Mutational analysis of a nanobody designed against a Sorangium TonB C-terminal domain-containing protein

The target is a TonB C-terminal domain-containing protein from Sorangium, possibly one domain of it: MRCLEPGEADAGWLPPSPQPEPPPDDAGAPPDGGAPDAAPIDGGVPDASIVSAPPPLVEVREPEFMNGDVPNVAKRLEKVSTDLAQCVADHGGLSGASGSVKIQFLVRVRGRAEGVEILESRGVTSDAQRCIRQFLKNRAIGTPSADPVGVTVTLSLRAAK

The starting nanobody, numbered sequentially along the chain, is: QVQLQESGGGLVQAGGSLRLSCAASGRKFSIFGFGWYRQAPGKERELVATIYDDGDADYADSVRGRFTIARDNAKNTVYLQMNSLNPEDTAVYYCNAAGFDRVSGTLISYWGQGTQVTVSS

Folding the sequences together gives this model.
């Protein structure tokens, strides 16, 4: 998916448009938490999907860094693990007993996650991945030791019992 | 392999406006997210604004609502429009291009040389 190296010719980037205002700061609120889901029936389905699936347990694996480190990034992600689990629950849950989401982002001196991308996923819907990406976008996640620092981290997900 | 050249700085009175430009030389302009930084005398360099390839932009609280970052891939240029300037905006402004290489996943980052902005009272 990301195929370019430094100095490589072809672009996959779209031209960004100016952002005249920051988006409304709704990162902590679920986009659609109180609304009925598209799935009208509960019972007999493999997943609980009427309102939302039960949130999975989220484990933050040890992060990998490029050009430095962000010493508290795992702790910061753990503090929001409930919100990340809710993204999964609100968007179809896990497709099985376990899943994973591998996330990459850049951290500059302000300590916010920038350019958040999902590199790999297993057992998690595209809508859940989008929710996670939007939730982490520009979120404070720790002071980097250099500017910029690259962060790659995997979330391991397990169905709640 | 990418070089960044800032321009558009200068002396301006409080309440005025300036538009900074960051021209990239090289062929891979569109693969980078960009940041504008500034460093005032005796202070640490701070991030002012960022813009990425999906159009997402973010601003330091001190400039939000006054500064706008934009990019023009056809001209290989990133702009910082600075309105309602005050003396606290006086600094050397730097452009940074950063991103991940799609094949190797390696972090890439380039810095410009800086342009001086001075806001008189």
């Amino acid at each position: 998916m990301r195929c370019l190296e430094p100095g490589e010719a072809d672009a996959g980037w779209l031209p960004p448009s100016p952002q005249p205002e920051p988006p409304p700061d709704d990162a902590g609120a679920p986009p659609d938490g109180g609304a009925p889901d598209a799935a009208p029936i509960d019972g007999g389905v493999p997943d609980a999907s009427i309102v939302s699936a039960p949130p999975p347990l989220v484990e933050v694996r040890e992060p990998e860094f490029m050009n430095g480190d962000v010493p508290n990034v795992a702790k910061r992600l753990e503090k929001v693990s409930t919100d990340l689990a809710q993204c999964v629950a609100d968007h179809g849950g896990l497709s099985g007993a376990s899943g994973s989401v591998k996330i990459q982002f850049l951290v500059r001196v302000r300590g916010r996650a920038e350019g958040v991308e999902i590199l790999e996923s297993r057992g998690v819907t595209s809508d859940a991945q989008r929710c996670i990406r939007q939730f982490l976008k520009n979120r404070a996640i720790g002071t980097p030791s250099a500017d910029p620092v690259g962060v790659t981290v995997t979330l391991s997900l397990r169905a709640a019992k | 392999q990418v070089q960044l050249q800032e321009s558009g700085g200068g002396l301006v009175q409080a309440g005025g406006s300036l538009r900074l430009s960051c021209a990239a030389s090289g062929r891979k302009f569109s693969i980078f997210g960009f940041g504008w930084y500034r460093q005032a005398p005796g202070k640490e360099r701070e991030l002012v604004a960022t813009i990425y390839d999906d159009g997402d932009a973010d601003y330091a609280d001190s400039v939000r609502g006054r500064f706008t970052i934009a990019r023009d891939n056809a001209k290989n240029t990133v702009y910082l429009q600075m309105n309602s300037l005050n003396p606290e905006d006086t600094a050397v402004y730097y452009c940074n291009a950063a991103g991940f290489d799609r094949v190797s996943g390696t972090l890439i980052s380039y810095w410009g040389q800086g342009t001086q902005v001075t806001v008189s009272s």

All structures and effects on binding are computed by a model rather than measured.

Mutant 1. F29P is disfavored by the calculation relative to the starting nanobody, which remains the parent sequence. Neither phenylalanine nor proline at this CDR1 position makes a steady target contact. The pose shifts, however, and framework Tyr37 and Leu47 lose their packing against target Asp147 and Arg108, respectively. Proline may act indirectly by reshaping the loop.

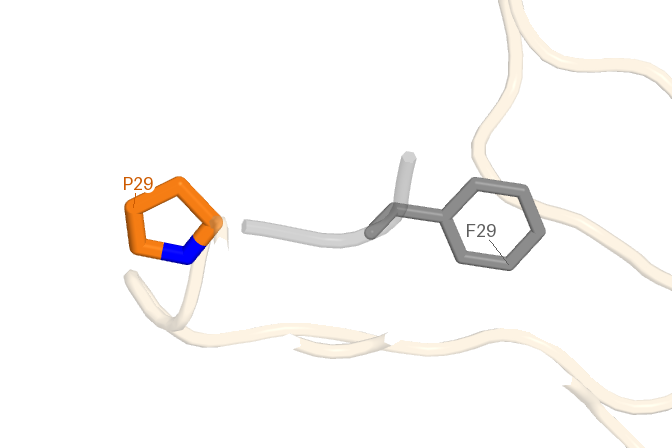
F29P is shown with the old side chain in gray and the new in orange; target residues, blue in other close-ups, are too distant to be drawn. Here and below, any dashes link polar atoms that lie close in one sampled model; the discussion ignores those that don't recur across predictions.

Mutant 2. Y59F/D101G is less likely to bind, by the model. CDR2 residue 59 keeps its backbone hydrogen bond to target Arg110, which needs no hydroxyl, while CDR3 residue 101 gives up a marginal contact with target Glu8. In the shifted pose, binder Asp56 no longer rests against target Lys137. The effects of the two mutations cannot be separated.

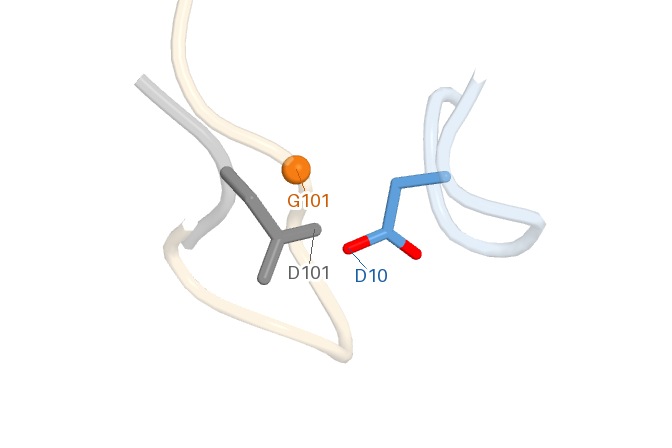
D101G is shown with target Asp10.

Mutant 3. The calculation strongly disfavors I51Y. This CDR2 position has no steady target contact before or after, yet the nanobody adopts a different pose. Residue 51 usually faces the nanobody core, where a bulky tyrosine could disturb the support for CDR2.

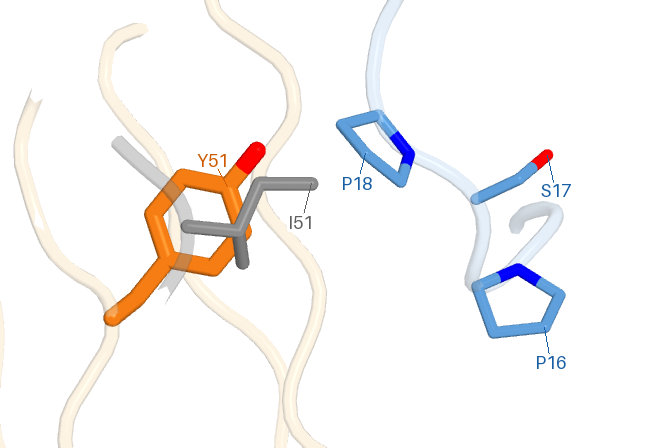
I51Y is shown with target Pro16, Ser17 and Pro18.

Mutant 4. R27G/G33A, in CDR1, is disfavored by the calculation. Gly27 newly grazes target Glu5 and Trp13, and Ala33 turns a faint contact with target Arg108 into a backbone hydrogen bond. Binder Ala98 and Leu107 gain packing against target Leu106 and Gly150, respectively. Framework Tyr37, however, exchanges its hydrogen bond to target Arg108 for packing, a loss that may outweigh the gains.

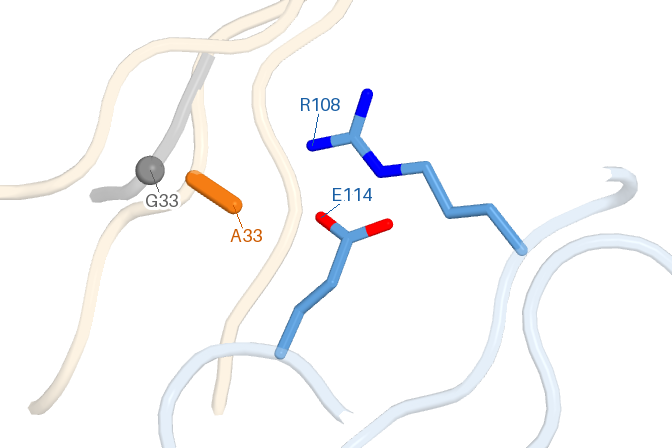
G33A is shown with target Arg108 and Glu114.

Mutant 5. F100N makes the nanobody far less likely to bind, by the model. In the parent sequence, Phe100 of CDR3 lies across target Met66, Gln104, Phe105, Leu106 and Gly150, a largely nonpolar surface of β-strands. The mutant cannot be placed reliably, probably because a small polar amide is a poor substitute for the aromatic ring.

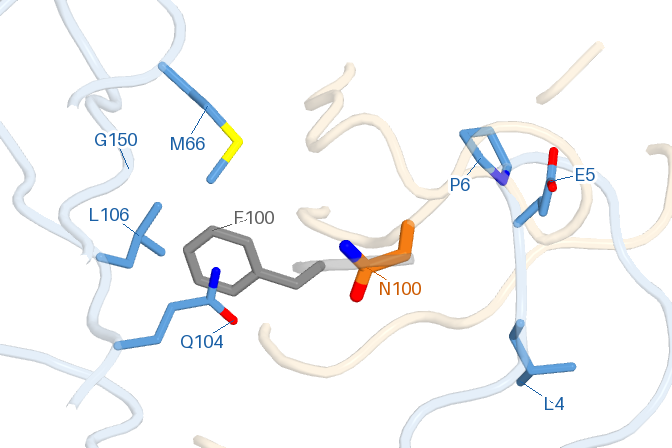
F100N is overlaid on the parent pose, with target residues including Met66, Gln104, Leu106 and Gly150.

Mutant 6. D53V is favored by the calculation and joins the parent sequence. Neither side chain at this CDR2 position contacts the target steadily, and the shifted pose loses the packing of binder Asp56 against target Lys137. The contacts do not explain the gain, although removing a charge from an acidic loop may contribute.

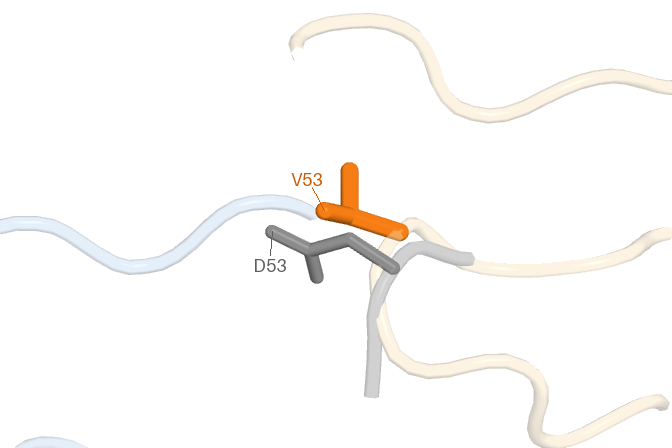
D53V is shown with no target residue near enough to be drawn.

Mutant 7. By the model, G105Y/S109L is less likely to bind than the new parent sequence. In CDR3, Tyr105 replaces glancing contacts with a backbone hydrogen bond to target Gln104 and packing against target Leu119. Leu109 meets target Pro148 as serine did. Between them, binder Leu107 loses its packing with target Pro148 and Val149, suggesting that added bulk displaces the loop.

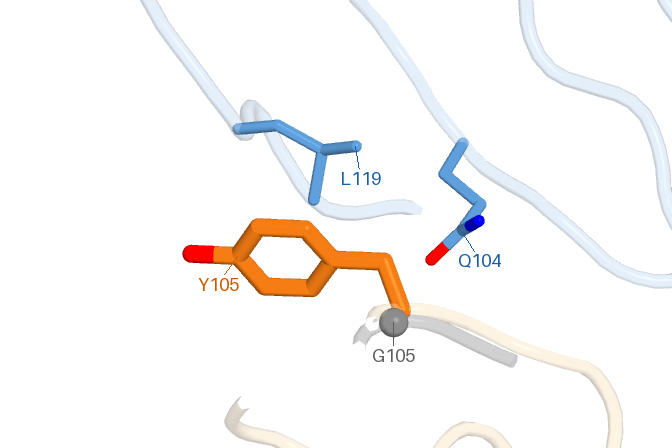
G105Y is shown with target Gln104 and Leu119.

Mutant 8. The calculation favors T106A/I108L, and both CDR3 mutations are carried forward. Residue 106 only brushes target Met66 before and after, and residue 108 has no steady target contact in either form. The pose shifts, but no new contact accounts for the improvement.

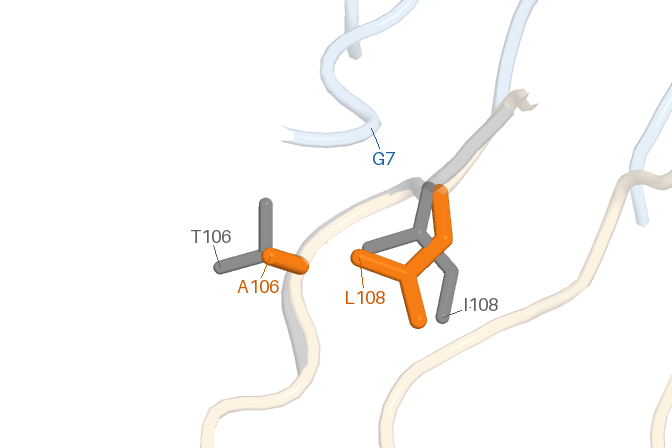
T106A/I108L is shown with target Gly7.

Mutant 9. D54S/F100Q is strongly disfavored by the calculation, and no reliable complex is obtained. The mutations remove both the salt bridge from CDR2 Asp54 to target Lys137 and the CDR3 ring covering the target patch around Leu106. Mutant 5 suggests that an amide at position 100 could suffice to explain the result, though the lost charge may add to it.

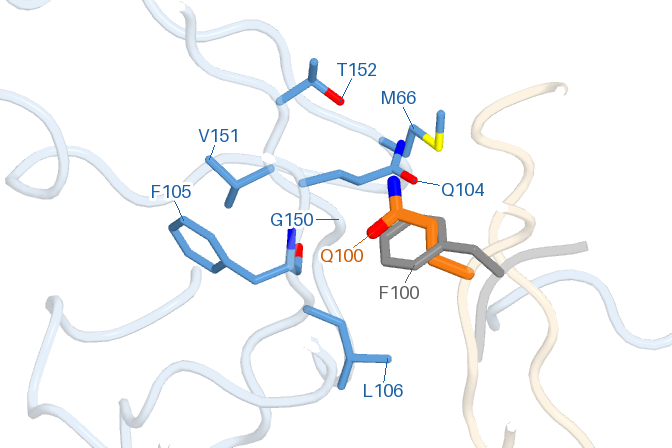
F100Q is overlaid on the parent pose, with target residues including Met66, Gln104, Phe105, Leu106 and Gly150.

Mutant 10. With A98K/S109R, binding is far less likely, by the model, and the pose becomes uncertain. In the parent CDR3, Ala98 sits against target Leu106 and Ser109 against target Pro148. Long cationic side chains probably fit poorly at these nonpolar contacts and may also be repelled by target Arg108.

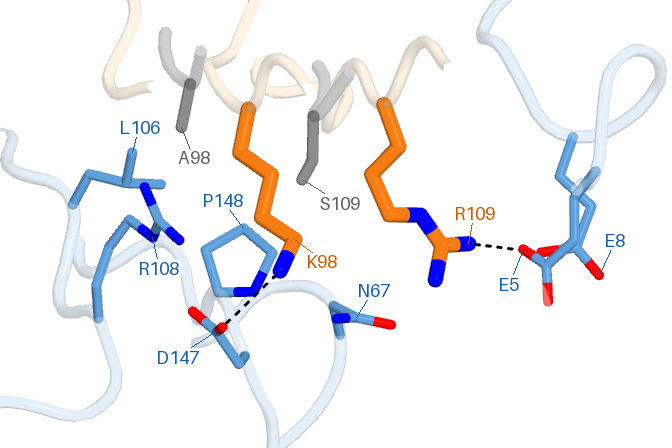
A98K/S109R is shown with target residues including Leu106, Arg108, Asp147 and Pro148.

Mutant 11. L107E is heavily disfavored by the calculation. Leu107 of CDR3 nestles among target Met66, Leu106, Pro148 and Val149, whereas the glutamate mutant has no dependable pose. The cost of burying a carboxylate among hydrophobic side chains is the likely cause.

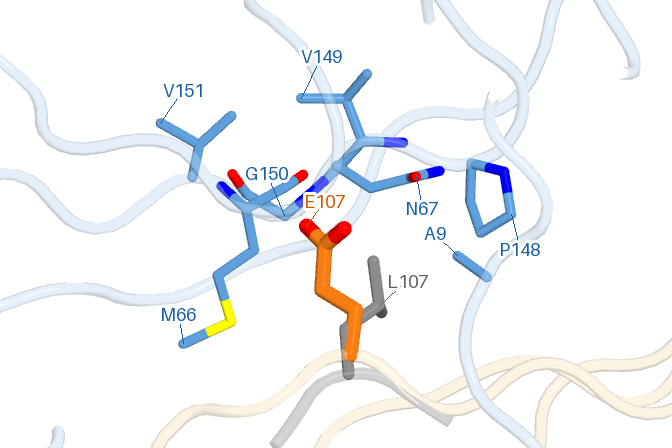
L107E is overlaid on the parent pose, with target residues including Met66, Pro148 and Val149.

Mutant 12. A57T is about as likely to bind as the parent sequence, by the model, and is not retained. Alanine at this CDR2 position has no steady target contact, and threonine only skims target Asn138, consistent with a peripheral role.

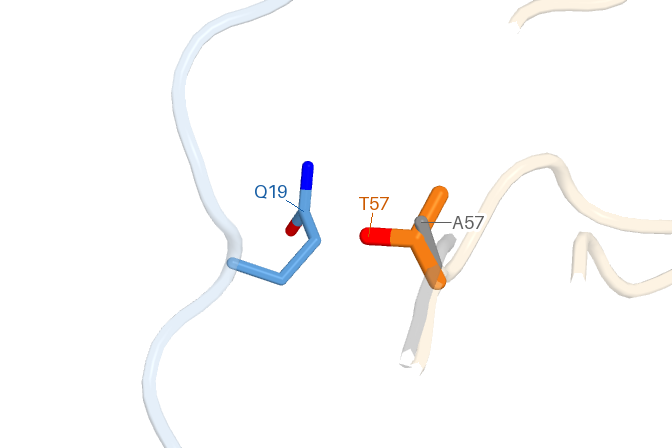
A57T is shown with target Gln19.

Mutant 13. Y52T/G105R is more likely to bind, by the model, and becomes the parent sequence. Where glycine made only slight contacts, Arg105 of CDR3 forms a hydrogen bond to target Gln104 and a salt bridge with target Glu117. In CDR2, Thr52 still lies against target Glu114 but loses the tyrosine's packing and hydrogen bond with target Asn138. As the pose shifts, binder Asp56 settles against that asparagine, binder Asp54 pairs with target Arg133, and framework Leu47 loses its packing with target Arg108. The new charge pairs plausibly drive the gain, but neither mutation is tested alone.

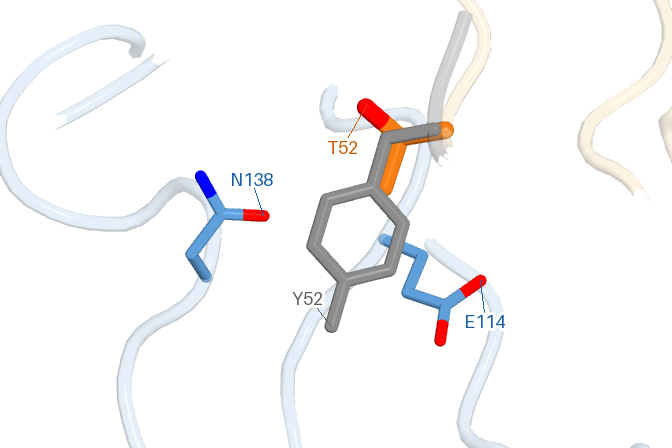
Y52T is shown with target Glu114 and Asn138.

Mutant 14. The calculation disfavors D56S/R105G. In CDR2, Ser56 keeps only faint contacts where aspartate formed a salt bridge with target Lys137 and a hydrogen bond to target Asn138. In CDR3, Gly105 loses the bonds to target Gln104 and Glu117. The bridge from binder Asp54 to target Arg133 also disappears, so weaker charge pairing in either loop may be responsible.

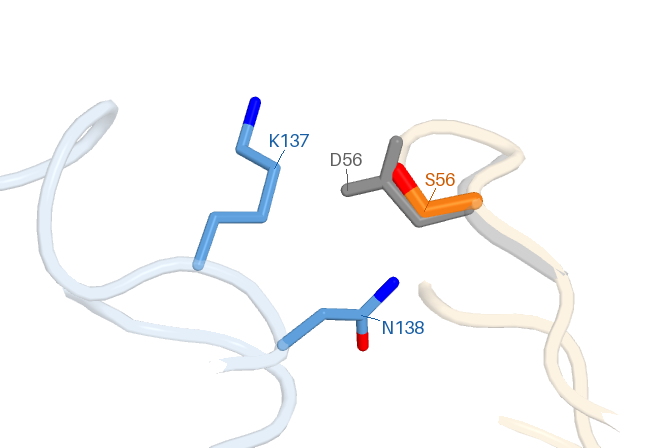
D56S is shown with target Lys137 and Asn138.

Mutant 15. R105E/L107F, in CDR3, lowers the modelled likelihood of binding. Glu105 loses the arginine's bonds to target Gln104 and Glu117 and carries the same charge as the latter. Phe107 keeps the leucine's contacts and adds target Asn67 and Gly150, but binder Phe100 and Ser109 lose their packing with target Leu106 and Pro148, respectively. Charge reversal, crowding by the larger ring, or both could explain the result.

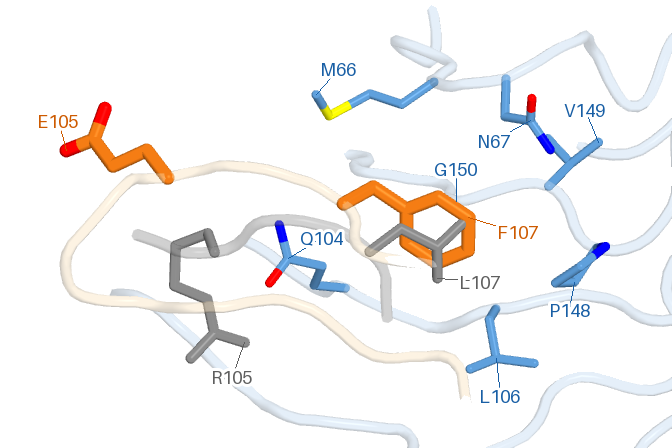
R105E/L107F is shown with target residues including Met66, Gln104, Leu106 and Pro148.

Mutant 16. V53D/R105G, which restores two starting residues, is disfavored by the calculation. Val53 of CDR2 lightly touches target Gly115, whereas Asp53 brings a like charge near target Glu117. Gly105 again forfeits the bonds to target Gln104 and Glu117, and binder Asp56 and Asp58 lose packing with target Asn138 and Arg110, respectively. Together with mutants 6 and 13, this suggests a preference for positive over negative charge near target Glu117.

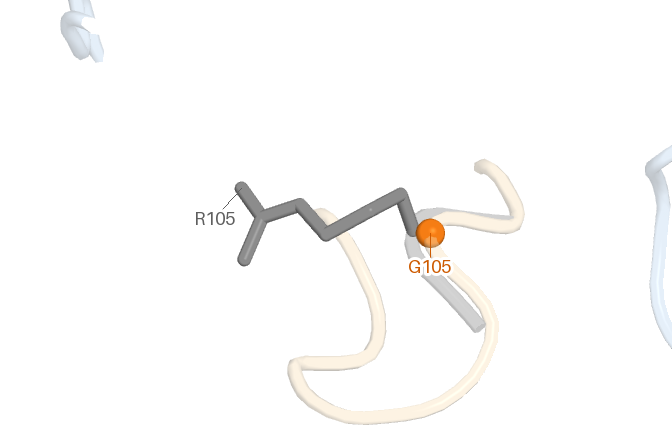
R105G is shown with no target residue near enough to be drawn.

The best design is mutant 13, which carries Y52T/D53V/G105R/T106A/I108L relative to the start. It has a confidently predicted interface and is far more likely to bind than the starting nanobody, by the model. Its sequence is: QVQLQESGGGLVQAGGSLRLSCAASGRKFSIFGFGWYRQAPGKERELVATITVDGDADYADSVRGRFTIARDNAKNTVYLQMNSLNPEDTAVYYCNAAGFDRVSRALLSYWGQGTQVTVSS

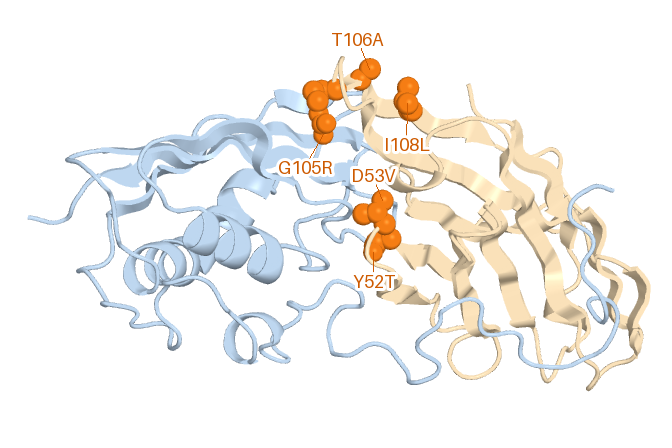
The final complex is shown with the target in pale blue, the nanobody in pale orange and the side chains that differ from the start as orange spheres.

The predictions favor a binder that covers the target's nonpolar surface around Met66, Leu106, Pro148 and Val149 with hydrophobic CDR3 side chains, here an aromatic Phe100 and an aliphatic Leu107, with small residues at positions 98 and 109. On the framework side, Tyr37 hydrogen-bonds to target Arg108 and Asp147, and Leu47 lies against target Val109 and Arg110. Binder Asn96 and the Gly33 backbone provide further hydrogen bonds to target Arg108.

Around this core, the predictions favor complementary charges. Binder Arg102 and Arg105 pair with target Glu117. In CDR2, Asp54 pairs with target Arg133, Asp56 with target Lys137, and Asp58 with target Arg110 and Arg112, while valine is preferred to aspartate at position 53. The value of each salt bridge is inferred from modelled contacts and, in some cases, double mutants.

The clearest substitutions to avoid, by the model, are a polar amide at binder position 100, a carboxylate at 107 and tyrosine at 51, along with long cationic side chains at 98 and 109 together. Proline at 29 is also disfavored, as is every double mutant that removes Arg105. Added contacts alone do not ensure a predicted gain, since larger side chains can displace interactions already in place.